# Designing a nanobody against a cyanobacterial rhodanese-like domain

The target is a rhodanese-like domain-containing protein from Cyanophyceae, and the sequence may cover just one domain of it.

Target sequence: MSGINEGIEAAKQPARQATPAPAKFDTVSSASDLKSRLDWGEPALTIIDVRDRDAFNEERIMGAVSMPSEELVDRAPETLEPNRDIYVYGDSDELTSQAAMQLSDAGFKKVSALRGGLPAWKAIGGTTEGRVR

The binder is a nanobody (VHH), numbered sequentially along the chain rather than by an antibody scheme.

Starting binder: QVQLQESGGGLVQAGGSLRLSCAASGSISSLNPMGWYRQAPGKEREFVAAINSNDFIIYADSVKGRFTISRDNAKNTVYLQMNSLKPEDTAVYYCAVWVRRLGEFAYWGQGTQVTVSS

This is the structural model for those sequences.
């Protein structure tokens, strides 16, 4: 069946309001997952940098909070709201995973390890902050 | 003073399944995270999966959807159900218990060989 609507209802192809599903919040997230949520303007995200303070001061994901891994469990309950989505990153995926599990052990329910850390964030054009430029 | 006893390794054809077990004993808290690593010949040891006592679970991308980690907290035992096995999963699989120290905090088992043939 071909008719006037065959291919021509380009003006009428149902333009879907393409509302892409938000990136799901898993125990591991990519830099793209985080950037997508930030680009959509989601306000209830927390980004925790568990590297040492010198690394944080030099360069970090924009908006990250410094909580080096040895201080994390003591300081997170004082500072962080327990039900916010928390992304954590460190110097390696293994250290990042350990930090995410420490936060879970401390009672935080929504924690995600950010795969690839700052390097992966930079590789996709994520905005950083830092001391020196 | 922690002992980790792994079992369940062996030879399996591609597409098959294996279930690994690891029991931790000694002076370890049931709250410590446990997990699995693997090392193929000529390669560095790599993370596979880990679980804490609250069932917070992390998988490496290469195994997500195929492997399932679970834990019996009362026995400090972790299991790794490995489905849809591929030749590249061939490795010695090590159980680990994470302890809190500067960045490299694990007790390791002796390892169990998993060999996946085509």
């Amino acid at each position: 069946m071909s008719g006037i609507n065959e291919g021509i209802e380009a003006a009428k192809q149902p333009a879907r309001q393409a509302t892409p599903a938000p990136a799901k919040f898993d125990t591991v997230s990519s830099a793209s997952d985080l950037k997508s949520r930030l680009d959509w303007g989601e306000p209830a995200l927390t980004i925790i940098d568990v590297r040492d303070r010198d690394a944080f001061n030099e360069e970090r994901i924009m908006g990250a909070v410094s909580m080096p891994s040895e201080e994390l469990v003591d300081r997170a309950p004082e500072t962080l709201e327990p039900n916010r989505d928390i992304y954590v990153y460190g110097d390696s995926d293994e250290l990042t995973s350990q930090a995410a599990m420490q936060l879970s052990d401390a009672g935080f329910k929504k924690v995600s390890a950010l795969r690839g850390g700052l390097p992966a964030w930079k590789a996709i054009g994520g905005t950083t902050e830092g001391r020196v430029r | 003073q922690v002992q980790l006893q792994e079992s369940g390794g062996g030879l399996v054809q591609a597409g098959g399944s294996l279930r690994l077990s690891c029991a931790a004993s000694g002076s370890i808290s049931s709250l410590n995270p446990m997990g699995w690593y693997r090392q193929a010949p000529g390669k560095e040891r790599e993370f596979v999966a880990a679980i804490n006592s609250n069932d917070f679970i992390i998988y490496a991308d290469s195994v997500k959807g195929r492997f399932t980690i679970s834990r019996d907290n009362a026995k400090n035992t972790v299991y790794l159900q490995m489905n849809s096995l591929k030749p590249e999963d061939t490795a010695v699989y090590y159980c680990a218990v994470w302890v809190r120290r500067l960045g490299e905090f694990a007790y390791w088992g002796q390892g169990t060989q998993v060999t996946v043939s085509s």

The site centers on a target helix carrying E94, S97, Q98, A100, M101, Q102, S104 and D105. Beside it lie strand residues V111 and A113 and loop residues T27, V28 and R115. All structures and binding outcomes here are computed, not measured. Each variant is made from the current lead, initially the starting binder, and compared with it.

## CDR1 and CDR2 along the helix

The first variant combines L31F and I58V. The binder's L31, in CDR1, only grazes target D105, while I58, in CDR2, rests against target V28, S97 and M101. Bottom line on this pair: much poorer predicted binding. No reliable pose emerges, so there are no new contacts to read. Valine may underfill its spot, or phenylalanine may crowd the edge.

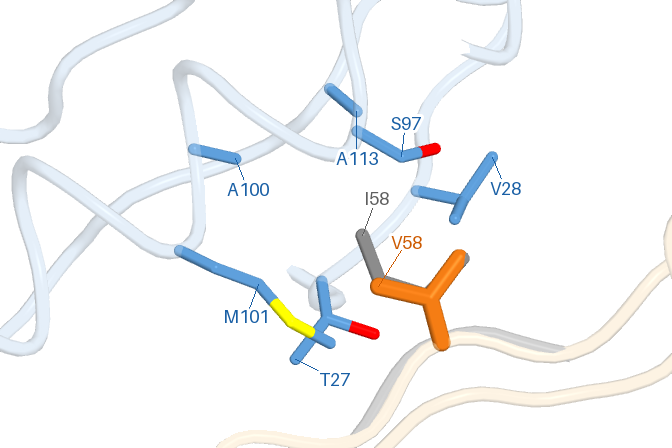
I58V laid onto the earlier design's pose, with the old side chain gray, the new one orange and target residues, including V28, S97 and M101, blue. Dashes in these pictures mark polar contacts in a single prediction; only those that persist from model to model count as bonds in the text.

Next, L31F comes with F56H. The binder's F56, in CDR2, covers target T27, A100, M101, S104 and V111. Predicted binding under these edits is badly impaired, again without a trustworthy pose. A smaller, polar ring plausibly suits this largely nonpolar patch less well, but L31F is in both variants and could account for both losses.

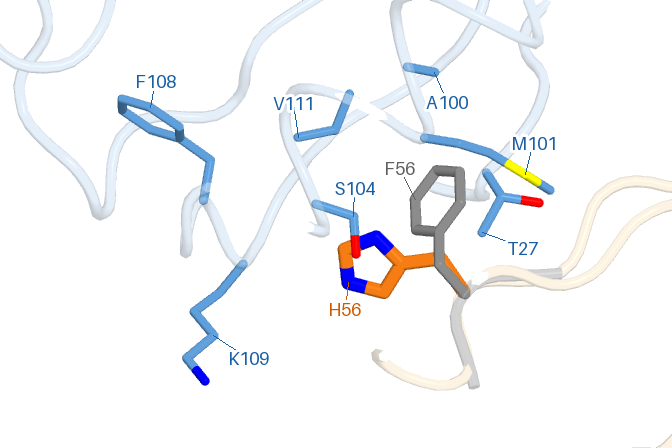
F56H laid onto the earlier design's pose, near target residues including T27, A100, M101 and V111.

P33A and I57E follow. The binder's P33, in CDR1, leans on target M101, and I57, in CDR2, hydrogen-bonds through its backbone to target T27. With both installed, the binder is expected to be far inferior, and its placement is uncertain. Losing proline's rigidity or adding a negative charge near an acidic surface could each be responsible.

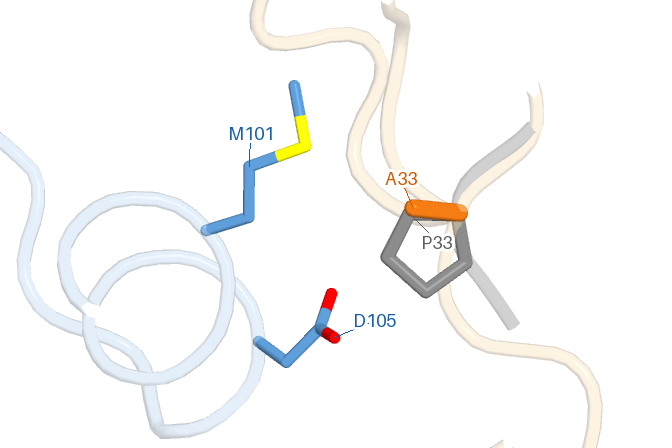
P33A laid onto the earlier design's pose, beside target M101 and D105.

## The binder residues around target M101

W98F shrinks a CDR3 ring that lies across target S97, Q98 and M101. In this model, it appears to leave the binder much worse at binding the target. There is no dependable pose to inspect, though the smaller ring may cover too little of the helix in these surroundings. The starting binder remains the current lead.

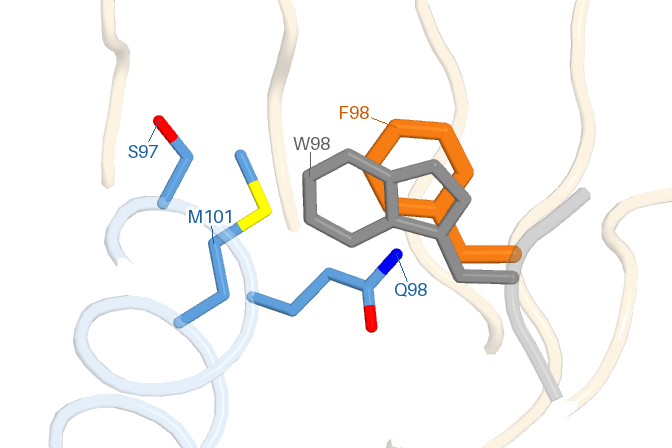
W98F with target S97, Q98 and M101.

A50I enlarges a CDR2 residue whose methyl group touches target M101. Bottom line on A50I: improved predicted binding. Isoleucine keeps the M101 contact and probably fills more space around the flexible, hydrophobic methionine. The binder's framework Y37 stops packing against target E94, but the trade is favorable, and A50I joins the current lead.

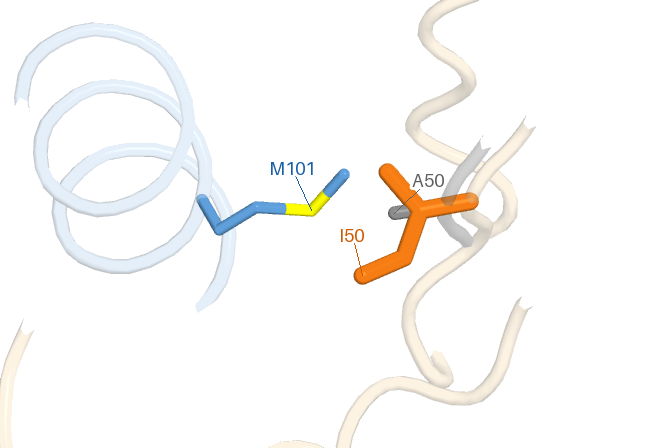
A50I next to target M101.

Now W98F is paired with E104R, also in CDR3. In the current lead, the binder's W98 contacts target S97 and Q98, and its E104 brushes target E94 and Q98. Modelled binding under this pair is improved, and both edits are carried forward.

The new F98 sits on target M101 and Q102, while R104 only skims target Q98. Elsewhere, binder P33 reaches target D105, Y37 hydrogen-bonds to target Q98, and framework F47 meets target E94, although I58 leaves M101. Removing a negative charge near E94 may help, and I50 may complement the smaller ring. Neither edit is tested alone on this background, so the credit cannot be assigned.

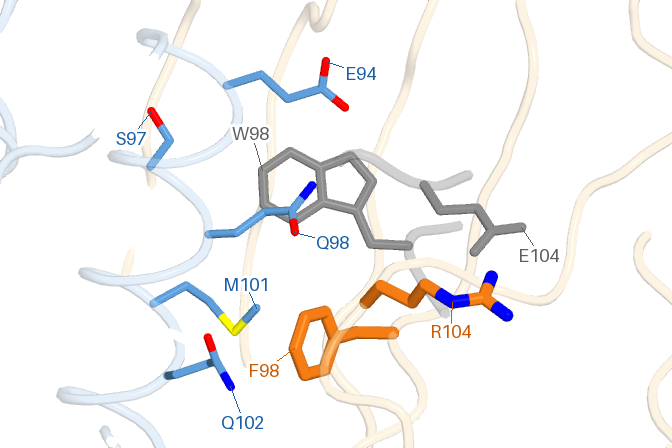
W98F and E104R with target E94, S97, Q98, M101 and Q102.

F98Y and G103R come next. The binder's F98 rests on target M101 and Q102, and G103, in CDR3, hardly reaches target Q98 and Q102. With these installed, the binder is predicted to be roughly equivalent, so neither is kept. Y98 retains the ring's contacts, adds target Q98 and hydrogen-bonds to Q102. R103 forms a salt bridge with target D74 and a hydrogen bond to the backbone of target E70. However, binder Y37 loses its hydrogen bonds to E94 and Q98, which may cancel those gains.

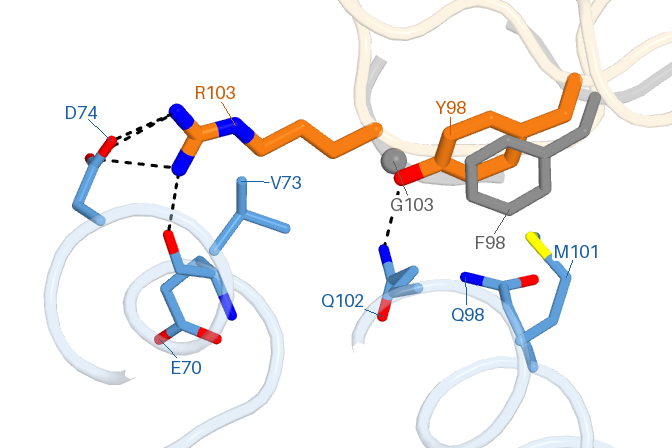
F98Y and G103R with target residues including E70, D74, M101 and Q102.

## CDR2 and the target's loop

I58L moves a branch point in a binder side chain that now nestles against target T27, V28 and S97. In this model, it appears to leave the binder far worse at binding. Leucine keeps T27 and S97 but trades V28 for target A113. Binder Y37 loses its hydrogen bonds to E94 and Q98, and P33 comes off D105. Since the two side chains are isomers, shape is the likely issue, with a local mismatch disturbing the wider fit.

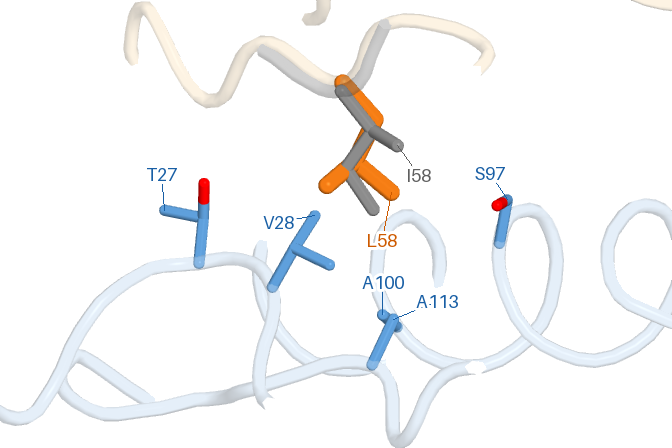
I58L among target residues including T27, V28, S97 and A113.

F56M and I57H replace the binder's ring on target T27, A100, M101, S104 and V111, along with the neighbor whose backbone bonds to T27. Bottom line on these edits: sharply poorer computed binding. Methionine keeps most of the patch but misses S104, and H57 lacks the backbone bond. Binder I58 gains M101 and F98 shifts from M101 to Q98, while I50 leaves S97 and R100 loses its salt bridge to target D105. Either edit could be unseating CDR2.

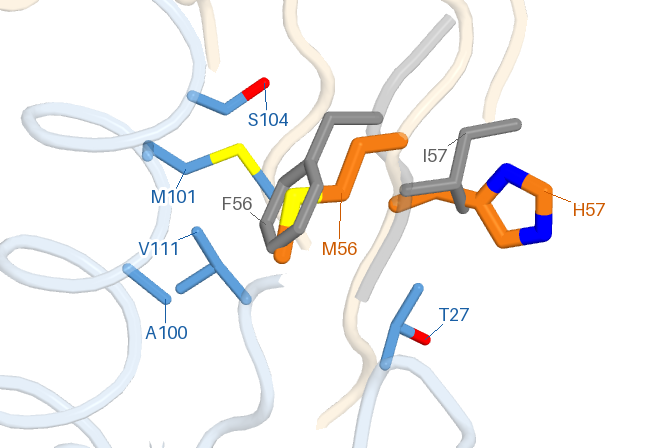
F56M and I57H with target T27, A100, M101, S104 and V111.

## Target D105 and the neighboring patch

R100G removes the CDR3 side chain that forms the salt bridge with target D105. Predicted binding under R100G is impaired. Glycine makes no stable contact, and the pose moves. Binder R101 and L102 now reach target E70 and S69, respectively, and binder N52 bonds to the backbone of target M101. Meanwhile the P33 contact with D105, the Y37 bond to Q98 and the F47 contact with E94 disappear. The lost charge and a more flexible loop may both contribute.

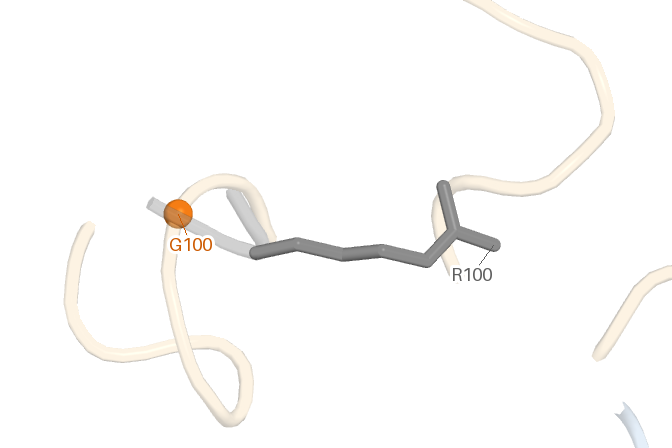
R100G with the old binder laid onto the new pose and no target residue near enough to draw.

F56N puts a small amide in place of the binder's ring over target T27, A100, M101, S104 and V111. With it installed, the binder is expected to be greatly inferior. Asparagine makes only glancing contact with M101 and S104. Binder I58 picks up A100 and M101, Y37 bonds to target S97 instead of E94 and Q98, and F47 leaves E94. This edit stands alone, so it is the clearest evidence that the patch needs broad, nonpolar cover.

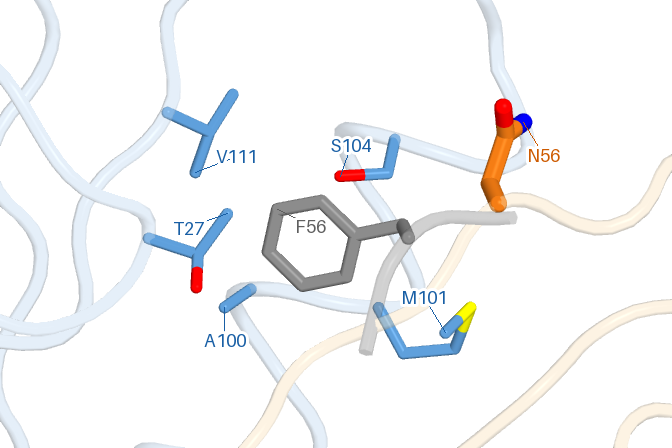
F56N facing target T27, A100, M101, S104 and V111.

I57L and R100D alter the binder residues that bond to target T27 and pair with target D105, respectively. In this model, they appear to leave the binder much worse at binding. L57 preserves the backbone bond, but D100 finds no lasting partner. Binder I58 gains M101 and the backbone of binder R101 bonds to target Q102, while Y37 loses its bonds to E94 and Q98 and P33 leaves D105. Repulsion between the aspartates is a plausible cause, though I57L cannot be cleared.

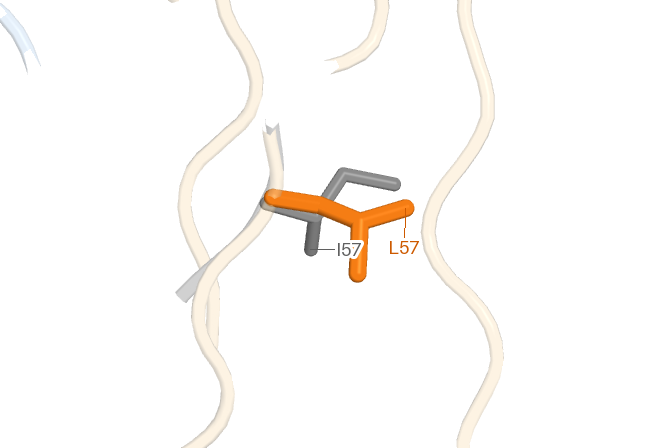
I57L, with no target residue near enough to draw.

## The helix face from Q98 to D105

F98V swaps the binder's ring on target M101 and Q102 for a short, branched side chain. Bottom line on F98V: far poorer predicted binding. Valine just brushes target Q98. Binder N52 gains packing on D105, but P33 leaves it, Y37 loses its bond to Q98, and F47 leaves E94. Hydrophobicity without reach seems insufficient here.

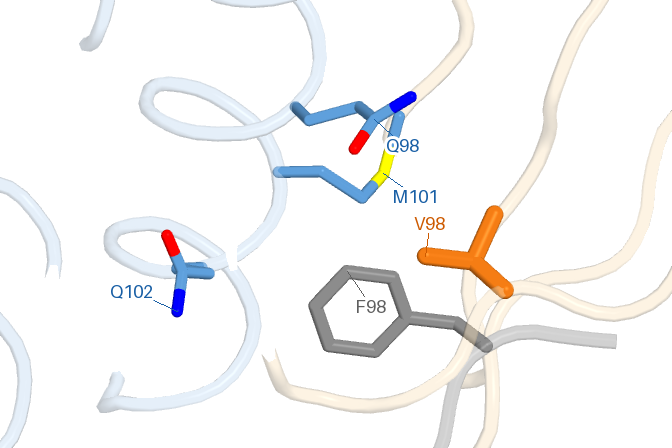
F98V opposite target Q98, M101 and Q102.

R100K changes the binder's salt-bridge partner for target D105 to another positive residue. Computed binding under R100K is essentially preserved, and the current lead keeps arginine. Lysine only grazes D105, binder P33 comes off it too, and binder F105 leaves target M101. Taken with the glycine and aspartate variants, this suggests that a long, positive side chain matters more than the exact salt bridge.

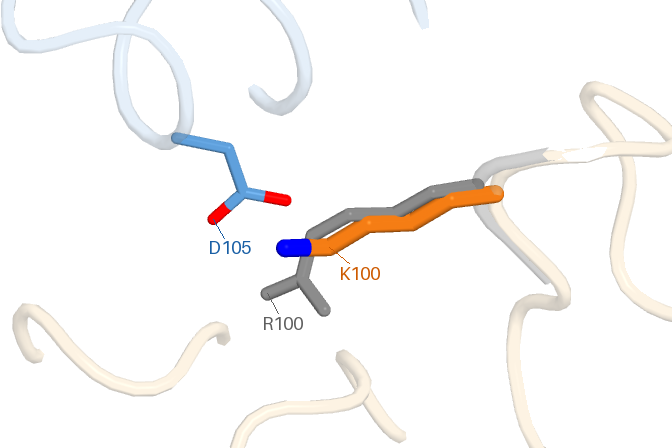
R100K near target D105.

I50A restores the original alanine where the binder's isoleucine now touches target S97 and M101. With it installed, the binder is predicted to be far inferior. Alanine scarcely reaches M101. Binder F98 gains target Q98, but F47 loses E94, I58 loses V28 and F105 loses M101. Isoleucine's bulk apparently supports the surrounding contacts as well as its own.

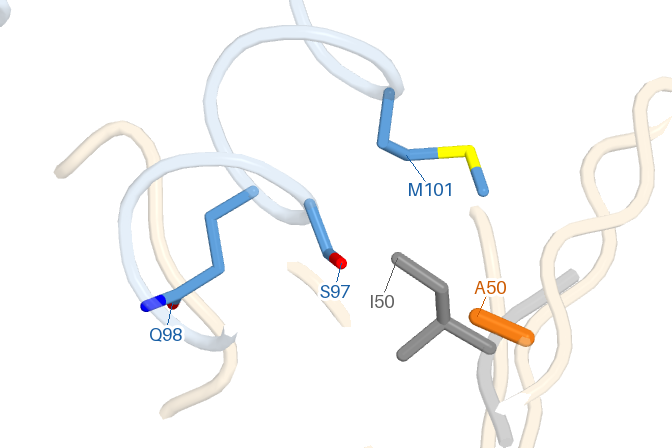
I50A with target S97, Q98 and M101.

F98D puts a negative charge in place of the binder's ring on target M101 and Q102. In this model, it appears to leave the binder much worse at binding. Aspartate makes only faint contact with target Q98, the pose shifts, P33 leaves D105, and Y37 loses its bonds to E94 and Q98. A short acid probably cannot cover methionine and is unwelcome on an already acidic helix.

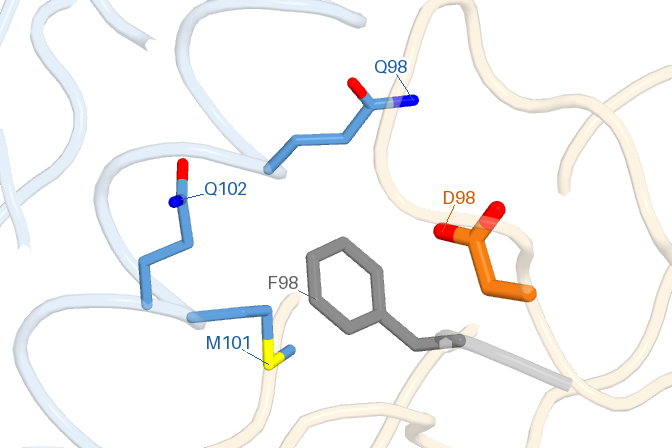
F98D opposite target Q98, M101 and Q102.

## What this target wants from a binder

The best design overall carries A50I, W98F and E104R. Its predicted binding is far better than the starting binder's, and its interface is modelled with confidence.

Final binder: QVQLQESGGGLVQAGGSLRLSCAASGSISSLNPMGWYRQAPGKEREFVAIINSNDFIIYADSVKGRFTISRDNAKNTVYLQMNSLKPEDTAVYYCAVFVRRLGRFAYWGQGTQVTVSS

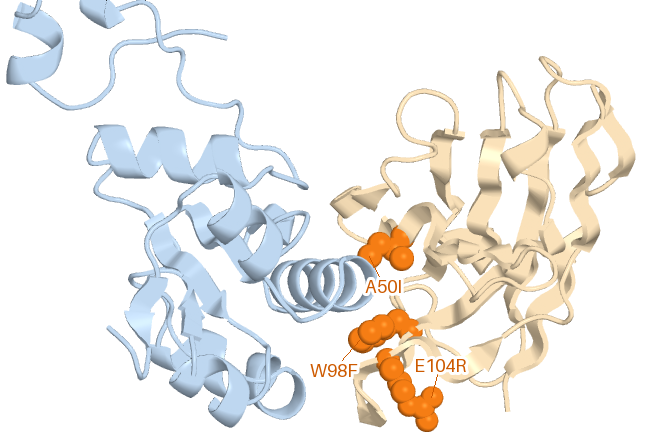
The whole final complex, with the target pale blue, the binder pale orange and side chains that differ from the start as orange spheres.

The predictions favor a close hydrophobic fit around target M101, with isoleucine at binder position 50 and aromatic rings at 56 and 98. Phenylalanine suits 56, and it suits 98 in the company of I50 and R104, although it fares poorly there in the starting binder. Tyrosine at 98 is tolerated alongside G103R. Beside target V28, position 58 prefers isoleucine even to leucine.

Around that core, the predictions favor arginine or lysine at binder position 100, facing target D105. R104 belongs to the best design, but its separate contribution is unknown. That design also keeps hydrogen bonds from binder Y37 to target E94 and Q98, from N52 to S104 and D105, and from the I57 backbone to T27, plus a salt bridge from binder D61 to target R115.

The modelled results argue against small side chains at 50, 56 and 98, and against acids facing the helix. Extra polar contacts at the rim bring no predicted gain when existing ones are lost along with them.